# Changing a minibinder against elongation factor P

The target is elongation factor P from Planctomycetota.

Target sequence: MRASDIRKGQAIRMDGKLFVVTNADHNTPGNLRAKVQFKLRDVVKGTIMDKRVGATDDMELINLDRRQVEYLYSDNDGHWVMDLETYDQQPIPKEVFGTDILYLKPNTQITAEFFEGKVTSYELPKTVELKVTDCPPGIKGATATNQTKDAEMETGLKVKVPPFIEIGEVIRIGTDNGNYLSRA

Starting binder sequence: SREEELFDLGRQILADDSEATRQAFARAYQQIREQEELPAIMRRAHGNREFGRLMGQLMLEARRQAQ

A model of the two together, with the target as the first chain:
Amino acid sequence: MRASDIRKGQAIRMDGKLFVVTNADHNTPGNLRAKVQFKLRDVVKGTIMDKRVGATDDMELINLDRRQVEYLYSDNDGHWVMDLETYDQQPIPKEVFGTDILYLKPNTQITAEFFEGKVTSYELPKTVELKVTDCPPGIKGATATNQTKDAEMETGLKVKVPPFIEIGEVIRIGTDNGNYLSRA
Amino acid sequence: SREEELFDLGRQILADDSEATRQAFARAYQQIREQEELPAIMRRAHGNREFGRLMGQLMLEARRQAQ
Repeated sequence: MRASDIRKGQAIRMDGKLFVVTNADHNTPGNLRAKVQFKLRDVVKGTIMDKRVGATDDMELINLDRRQVEYLYSDNDGHWVMDLETYDQQPIPKEVFGTDILYLKPNTQITAEFFEGKVTSYELPKTVELKVTDCPPGIKGATATNQTKDAEMETGLKVKVPPFIEIGEVIRIGTDNGNYLSRA
Repeated sequence: SREEELFDLGRQILADDSEATRQAFARAYQQIREQEELPAIMRRAHGNREFGRLMGQLMLEARRQAQ
């Protein structure tokens, strides 16, 4: 496949290694041949690199297996998920999710992409509902529009919430930015 | 314990699958406090791959029936 046809989210093999395209910028510097600037995530190492190639360079596109999976629990082997079609269970290495695991309580469903049985990427639900397990006491009559306080969710996720939120409440949180959205 | 009841029913289903035993599993599952007990159940079931898959399927089906 030509480099100019490759989009963010696709996977390529280059120099015997698997990469996920995290960004692709097309550029034609004045009077020069068209180039593509990739940001590539090494699937094995997790490191990101920049790569500039000719727009017509041939790239090996890799087909990914897109699966719906359910988060089960975590242990020393990783974050365990179950495939919702086959019920096969596997640990996902902890570095794949990083702190995004804190959005997931048991039985939360996510989309994951796999190549040869190894996870290459995942998509969190757009919102999650989590219970507040610790925060300062609620302030009755608080109306300040920009005031927030720190709360800890049942998963350990820390979220800035309005002052009226109390321990035991379930709240909706946006996974793109970790922001409080509403009471659930 | 409710956990032991689920494991016993799972083993019965693995050995001799019946609708009556599956309904007993679903009823027993509905009585568990979801948040703190389910990870322990799945962790324990994980020791056998075939049994772990069966337990995961049964628990997912039981959750869907409760909806």

The structures and binding outcomes described here all came from a predictive model, and none was measured.

## Helix 4 and its neighbours on helix 3

The first step was R63Y, in helix 4 of the binder. According to the structural model, it decreased binding sharply. R63 had formed a salt bridge with target E70 and rested against target N107, whereas the tyrosine variant could not be placed reliably on the target. Tyrosine has neither the charge nor the flexible reach of arginine, so it plausibly made a poor partner for E70. The starting design remained the running best.

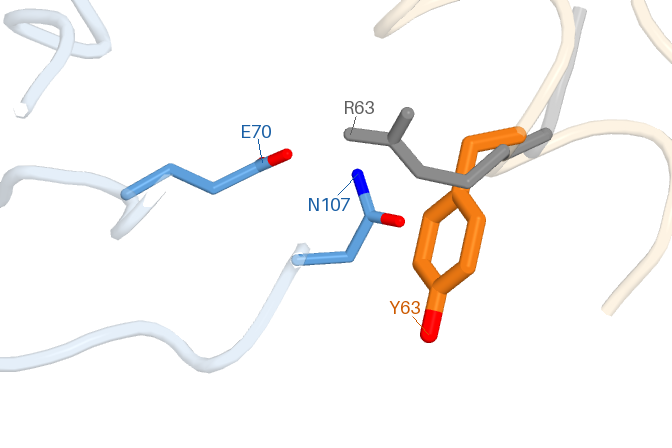
R63Y beside target E70 and N107, with the old side chain in gray, the new one in orange and the target's residues in blue. Here and below, any dashes link polar atoms that lie close in one sampled model; the text follows the consensus of the predictions, so the two can differ.

The thing to know about G56V, also in helix 4, is that it greatly weakened the predicted interaction. G56 had only grazed target M82 and Q89, yet with valine the model found no dependable binding arrangement. A glycine with little contact can still matter by letting a helix lie close to its partner, and a branched side chain may not have fitted here. The glycine stayed.

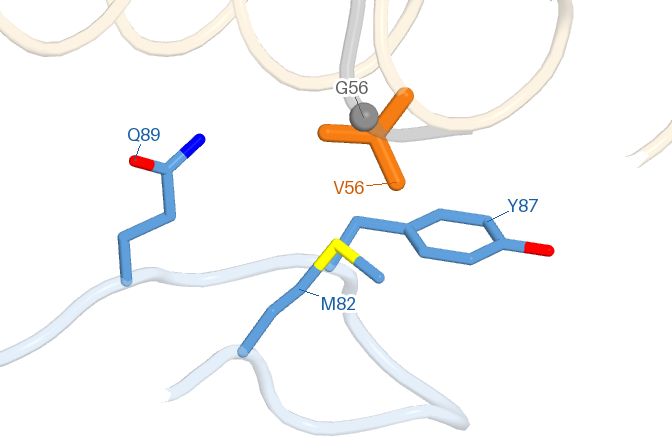
G56V with target M82, Y87 and Q89.

The next step combined M42T/H46Y/R53Y. Per the model, it probably lowered affinity by a wide margin. On helix 3, M42 had lain against target Y73 and H46 against target W80. On helix 4, R53 had touched target Y87 and formed a salt bridge with target D88. The variant shortened the methionine and removed the arginine's charge, but its position on the target was uncertain and no single change could be blamed. None was kept.

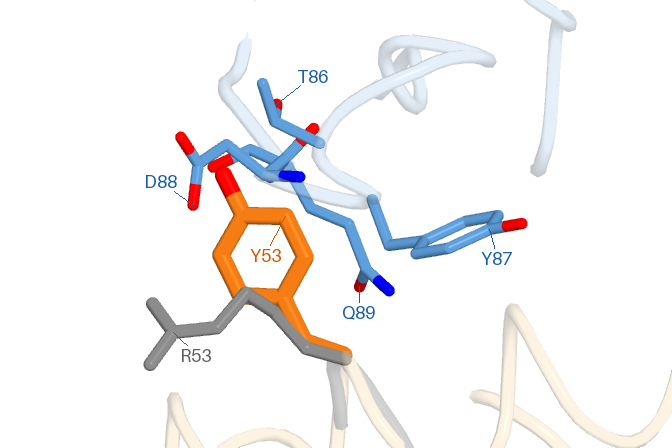
R53Y with target T86, Y87, D88 and Q89, the variant laid onto the earlier design's pose.

When Q35L was applied to helix 3, predicted binding stayed about flat. The glutamine had brushed target K131 and E154, and the leucine brushed target N107 instead. A hydrophobic side chain pays off mainly when it is buried, and these glancing contacts probably offered too little cover. Q35 was retained.

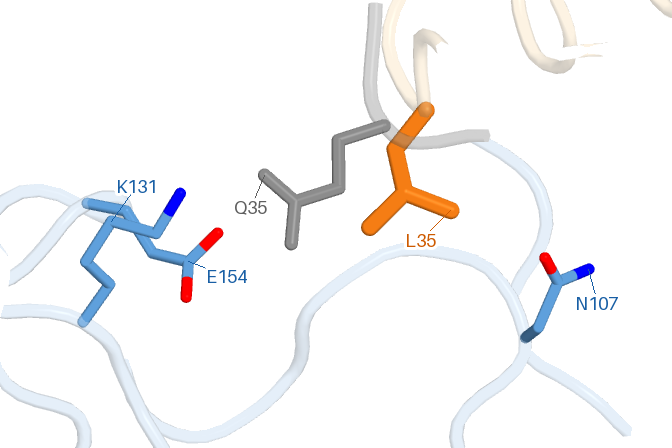
Q35L with target N107, K131 and E154.

Carrying Q57R in helix 4, the modelled complex appeared about as stable as the running best. Both side chains leaned on target Y87. Either can lay its methylene groups along an aromatic ring, and the added charge found no salt-bridge partner, which may explain the tie. The change was not adopted.

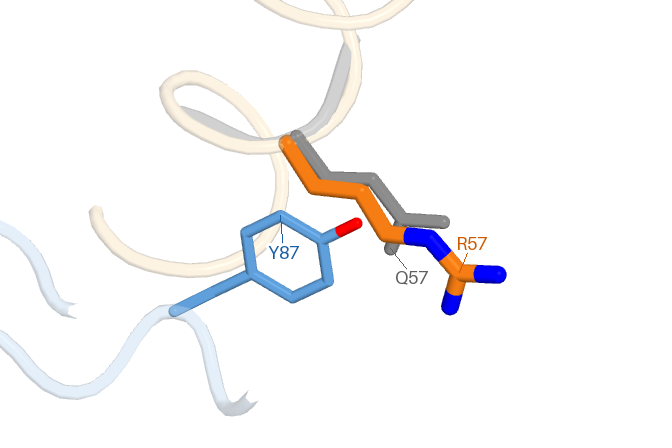
Q57R beside target Y87.

According to the structural model, R53Y/Q57E/R63L decreased binding severely, leaving no trustworthy picture of the complex. These changes removed the arginines that had paired with target D88 and E70, and put a negative charge at the position facing target Y87. That combination would be expected to suit an acidic surface badly, although the individual effects could not be separated. The starting design still stood.

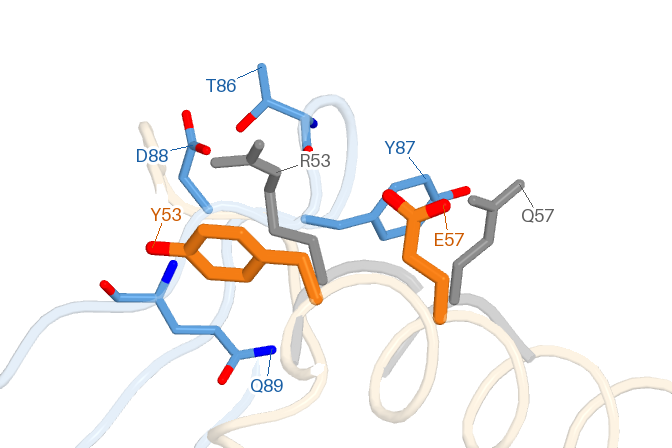
R53Y and Q57E with target T86, Y87, D88 and Q89, the variant laid onto the earlier design's pose.

## The target's aromatic and acidic side chains

The thing to know about H46R, in helix 3, is that it strengthened the predicted interaction. Histidine had simply rested on target W80. Arginine kept that contact, lay against target Y73 and Q89, hydrogen-bonded to Y73 and formed a salt bridge with target D75. A long side chain with a positive tip seems well matched to aromatic rings bordered by an acid.

Nearby, binder M42 gained contact with target L72 and a backbone hydrogen bond to target Q89, while binder G52 lost its own backbone bond to Q89. The H46R design became the running best.

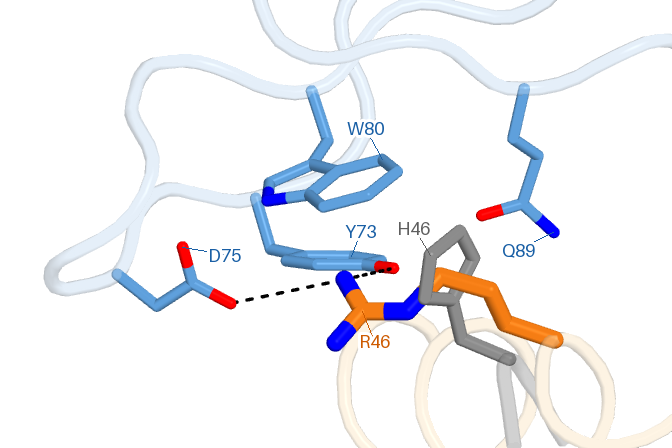
H46R with target Y73, D75, W80 and Q89.

Per the model, R46E probably lowered affinity. Glutamate held no lasting contact with the target, so the arginine's links to Y73, D75, W80 and Q89 all disappeared. Binder P39 also lost touch with target Y73, and the backbone bond to target Q89 reverted from binder M42 to G52. Repulsion from D75 may have compounded the loss of the salt bridge. R46 stayed.

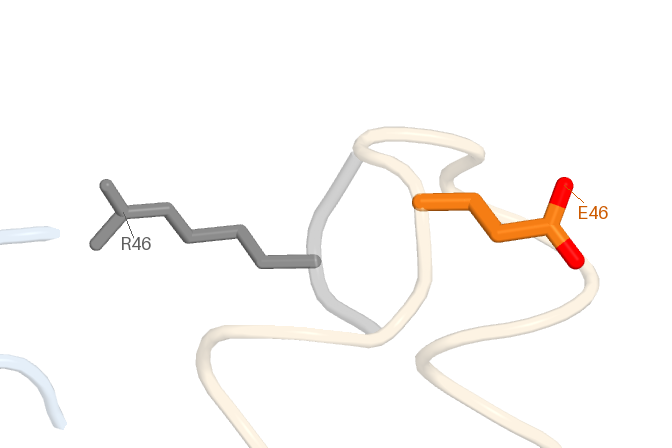
R46E, with the old binder laid onto the new pose and no target residue close enough to be drawn.

With R63M applied to the binder, predicted binding went far down, and the model could no longer settle on how the proteins met. Methionine is long and flexible, so it might have stood in for the arginine against target N107, but it cannot form a salt bridge with target E70. Together with R63Y, this suggested that the position needed arginine's polar end more than its bulk. The change was discarded.

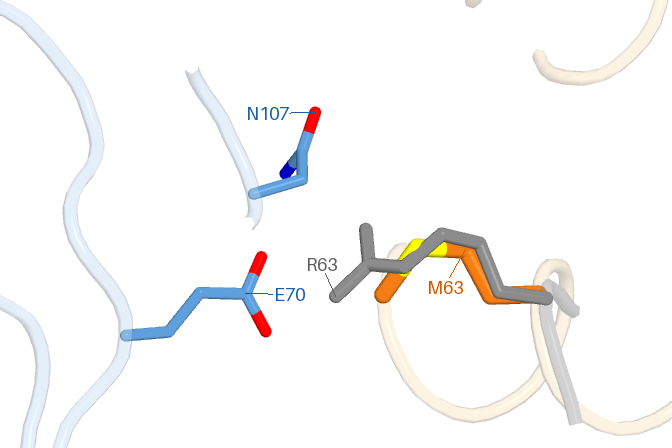
R63M beside target E70 and N107.

Carrying M42F/Q57W/R63N, the predicted complex appeared far less stable than the running best. Rigid rings replaced the flexible M42, which had lain against target L72 and Y73, and Q57, which had lain against target Y87. The short, neutral asparagine gave up the charge that paired with target E70. No reliable new contacts could be read. Losing R63 might have been enough, so the step said little about the two aromatics, and all three changes were dropped.

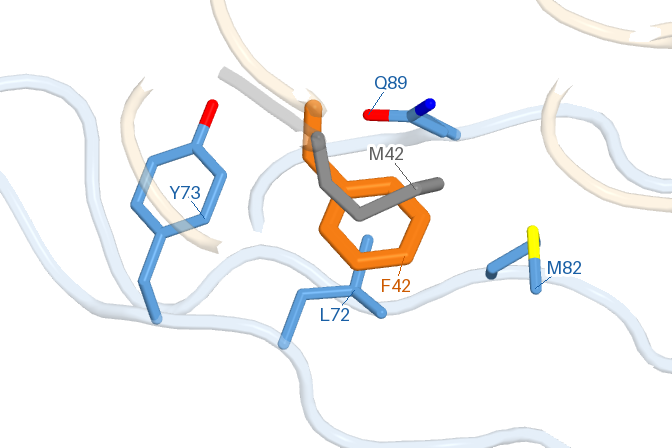
M42F with target L72, Y73, M82 and Q89.

According to the structural model, R49K in helix 4 left binding essentially unaffected. R49 had formed a salt bridge with target D88, while lysine made no persistent contact. This bridge was apparently dispensable, perhaps because binder R53 could also pair with D88. Salt bridges seen in a structure need not be equally valuable. R49 remained in the running best.

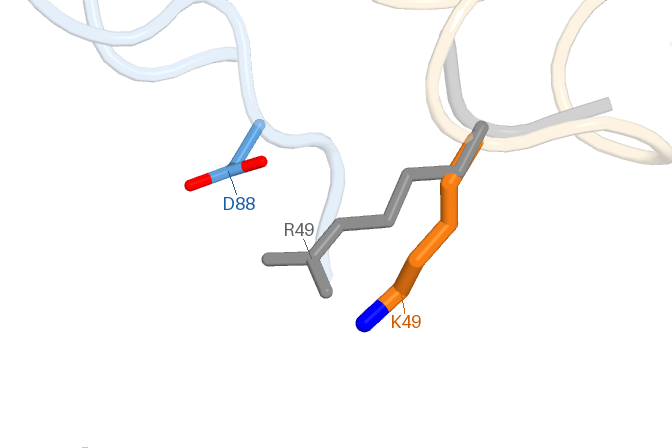
R49K beside target D88.

The thing to know about R46Y is that it weakened the modelled interaction. Tyrosine still touched target W80, but lost the arginine's contacts with target Y73, D75 and Q89. The backbone bond to Q89 again passed from binder M42 to G52. Tyrosine thus behaved much like the original histidine, suggesting that a ring against W80 was no substitute for a positive charge near D75. It was not kept.

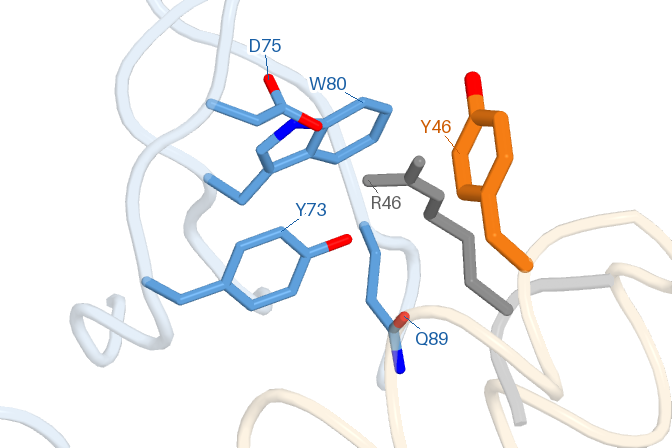
R46Y with target Y73, D75, W80 and Q89.

Per the model, M42T on its own probably lowered affinity. Threonine still reached target L72 and Y73, but the position lost its backbone hydrogen bond to target Q89, and binder R46 no longer lay against Y73. A short, branched side chain may have filled this patch less well than methionine, and threonine is also less favourable in a helix. M42 was retained.

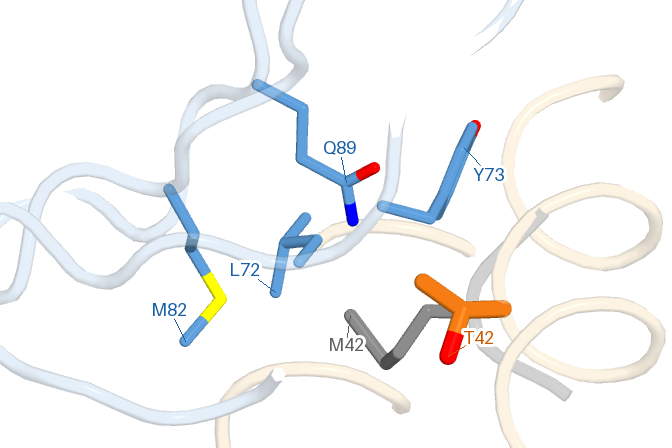
M42T with target L72, Y73, M82 and Q89.

## The target's T86 to Q89 stretch

When R53F/Q57E/R63K was applied to the binder, predicted binding fell steeply, and the variant had no well-defined place on the target. Phenylalanine could not reproduce the salt bridge from R53 to target D88, and glutamate again put a negative charge beside target Y87. Lysine preserved the charge that had faced target E70, but with the other changes present, its adequacy could not be judged. The H46R design remained the running best.

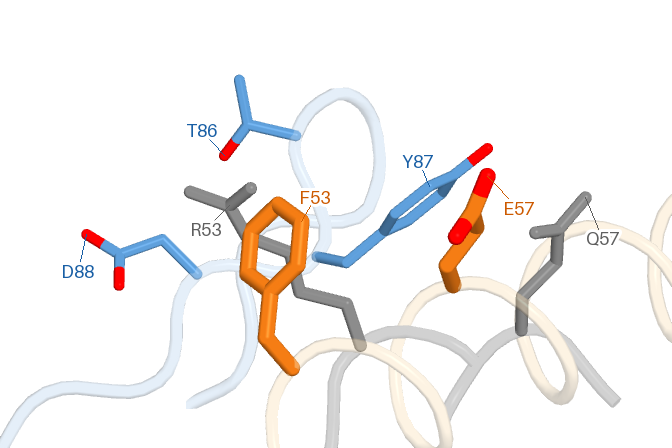
R53F and Q57E with target T86, Y87 and D88.

Carrying G52S in helix 4, the computed complex appeared more stable than the running best. Glycine had been only loosely in touch with target Q89, whereas serine hydrogen-bonded to it. Binder R53 gained a hydrogen bond to the backbone of target T86, and binder L60 settled against target M82 and Y87. In exchange, binder P39 and M42 lost contact with target Y73, and R63 with target N107.

Serine is small, polar and more at home in a helix than glycine, so it may have helped seat helix 4 against this stretch. G52S joined H46R in the running best.

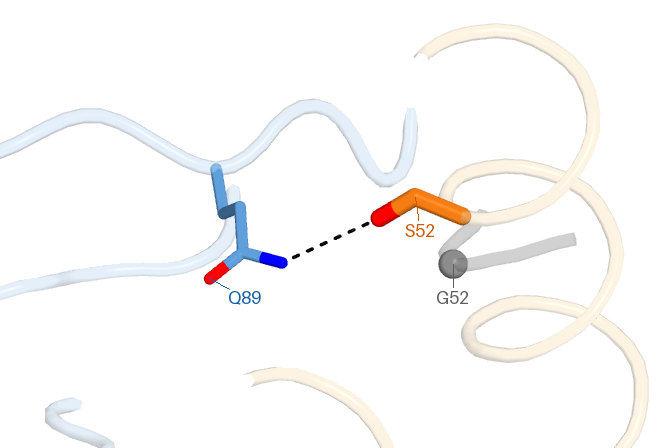
G52S beside target Q89.

## The surfaces around the target's Y73 and E70

According to the structural model, P39I/I41V/Q57K increased binding. In helix 3, P39 had touched target L72, P106 and N107, whereas isoleucine lay against target Y73. Position 41 made no regular contact before or after, and K57 leaned on target Y87 as glutamine had. Elsewhere in the binder, Q35 met target P106, M42 regained Y73, and R46 added a salt bridge with target D77. M42 lost its backbone bond to target Q89, and R46 stopped lying against Y73 and Q89, though it still hydrogen-bonded to Y73.

Exchanging proline for a larger hydrophobic residue may have repositioned helix 3, but no variant isolated that change. All three were carried into the running best.

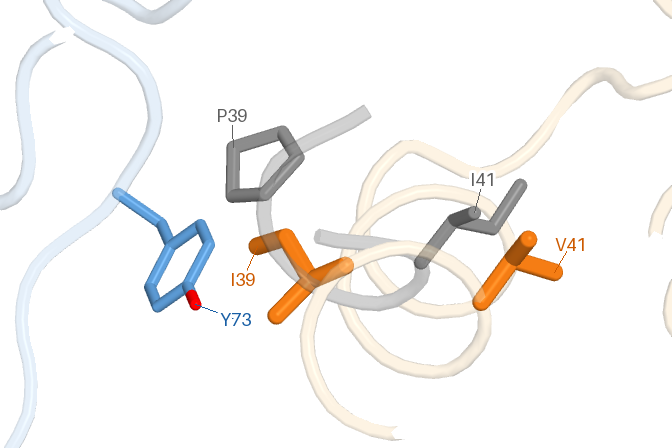
P39I and I41V with target Y73, the old binder laid onto the new pose.

The thing to know about R46K is that it left the predicted interaction roughly where it was. Lysine kept the salt bridges with target D75 and D77 and the contact with target W80, but not the hydrogen bond to target Y73. Binder R43 traded its bridge with D75 for a hydrogen bond to the backbone of target S74, Q35 hydrogen-bonded to target N107, and L60 pressed closer to target M82. Considered alongside histidine, glutamate and tyrosine, lysine pointed to positive charge on a long chain as the useful feature at position 46. R46 stayed.

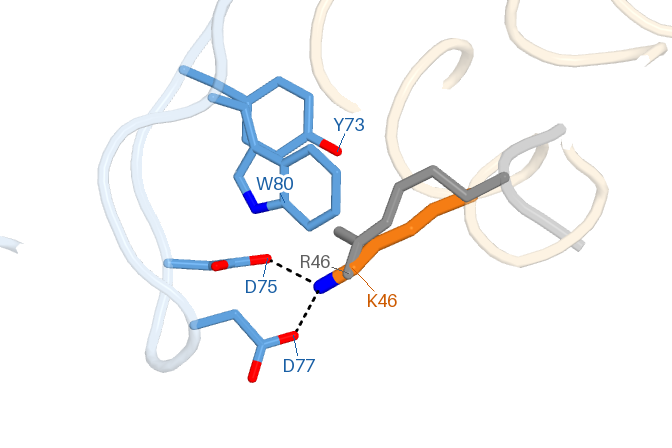
R46K with target Y73, D75, D77 and W80.

Per the model, K57R/L60H/R63Q probably lowered affinity. Position 57 stayed against target Y87. L60 had only skimmed target E70, M82, L84, Y87 and Q109, while histidine hydrogen-bonded to E70 and nestled against L84 and Y87. Q63 touched and hydrogen-bonded to target N107, but the salt bridge with E70 was gone. The new neutral hydrogen bonds may have made up for only part of that loss, although the combined changes left the cause uncertain. None was adopted.

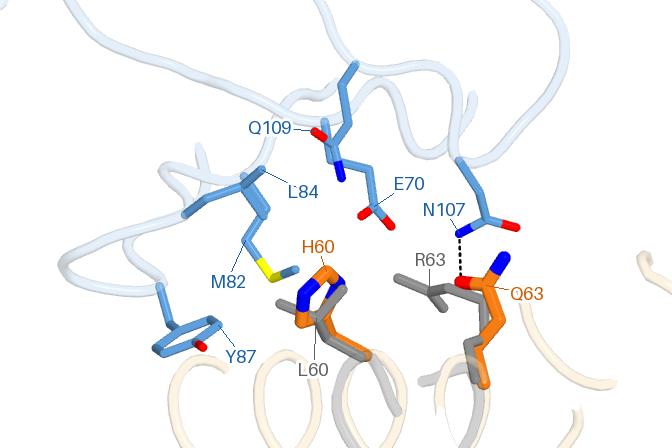
L60H and R63Q with target E70, M82, L84, Y87, N107 and Q109.

## The interface as a whole

The best design overall carried P39I/I41V/H46R/G52S/Q57K. It was predicted to bind far better than the starting design, and the model was confident about its interface.

Final binder sequence: SREEELFDLGRQILADDSEATRQAFARAYQQIREQEELIAVMRRARGNREFSRLMGKLMLEARRQAQ

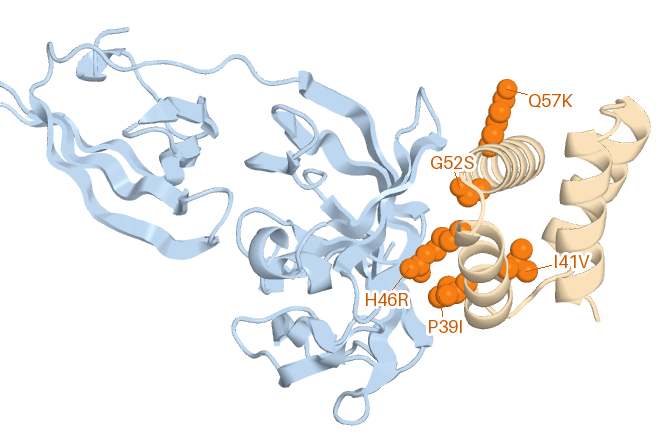
The whole final complex, with the target in pale blue, the binder in pale orange and the side chains that differ from the start as orange spheres.

On this surface of strands and adjoining loops, the predictions favor long, positively charged side chains that pair with the target's acids while lying along its aromatic rings. Binder position 46 did best with arginine or lysine, facing target D75, D77 and W80. Position 63 favored arginine against target E70, and every variant that replaced it fared worse. R53, against target T86, Y87 and D88, also looked worth keeping, though it was only ever changed alongside other residues. Binder R43 and R49 added bridges to target D75 and D88 respectively, but lysine served as well at 49.

Between these charges, the predictions favor a close fit. Methionine at binder position 42 suited target L72 and Y73, and isoleucine at 39 joined it against Y73 as part of a successful combination. Serine was preferred to glycine at 52, where the final design bonded to target Q89 through the backbone, while glycine was much preferred to valine at 56. Position 57 accepted glutamine, arginine or lysine against target Y87, and leucine at 35 brought no gain.

The changes to avoid, by these predictions, are an acidic or aromatic residue at binder position 46, an uncharged replacement for R63, a short branched residue at 42 and added bulk at 56.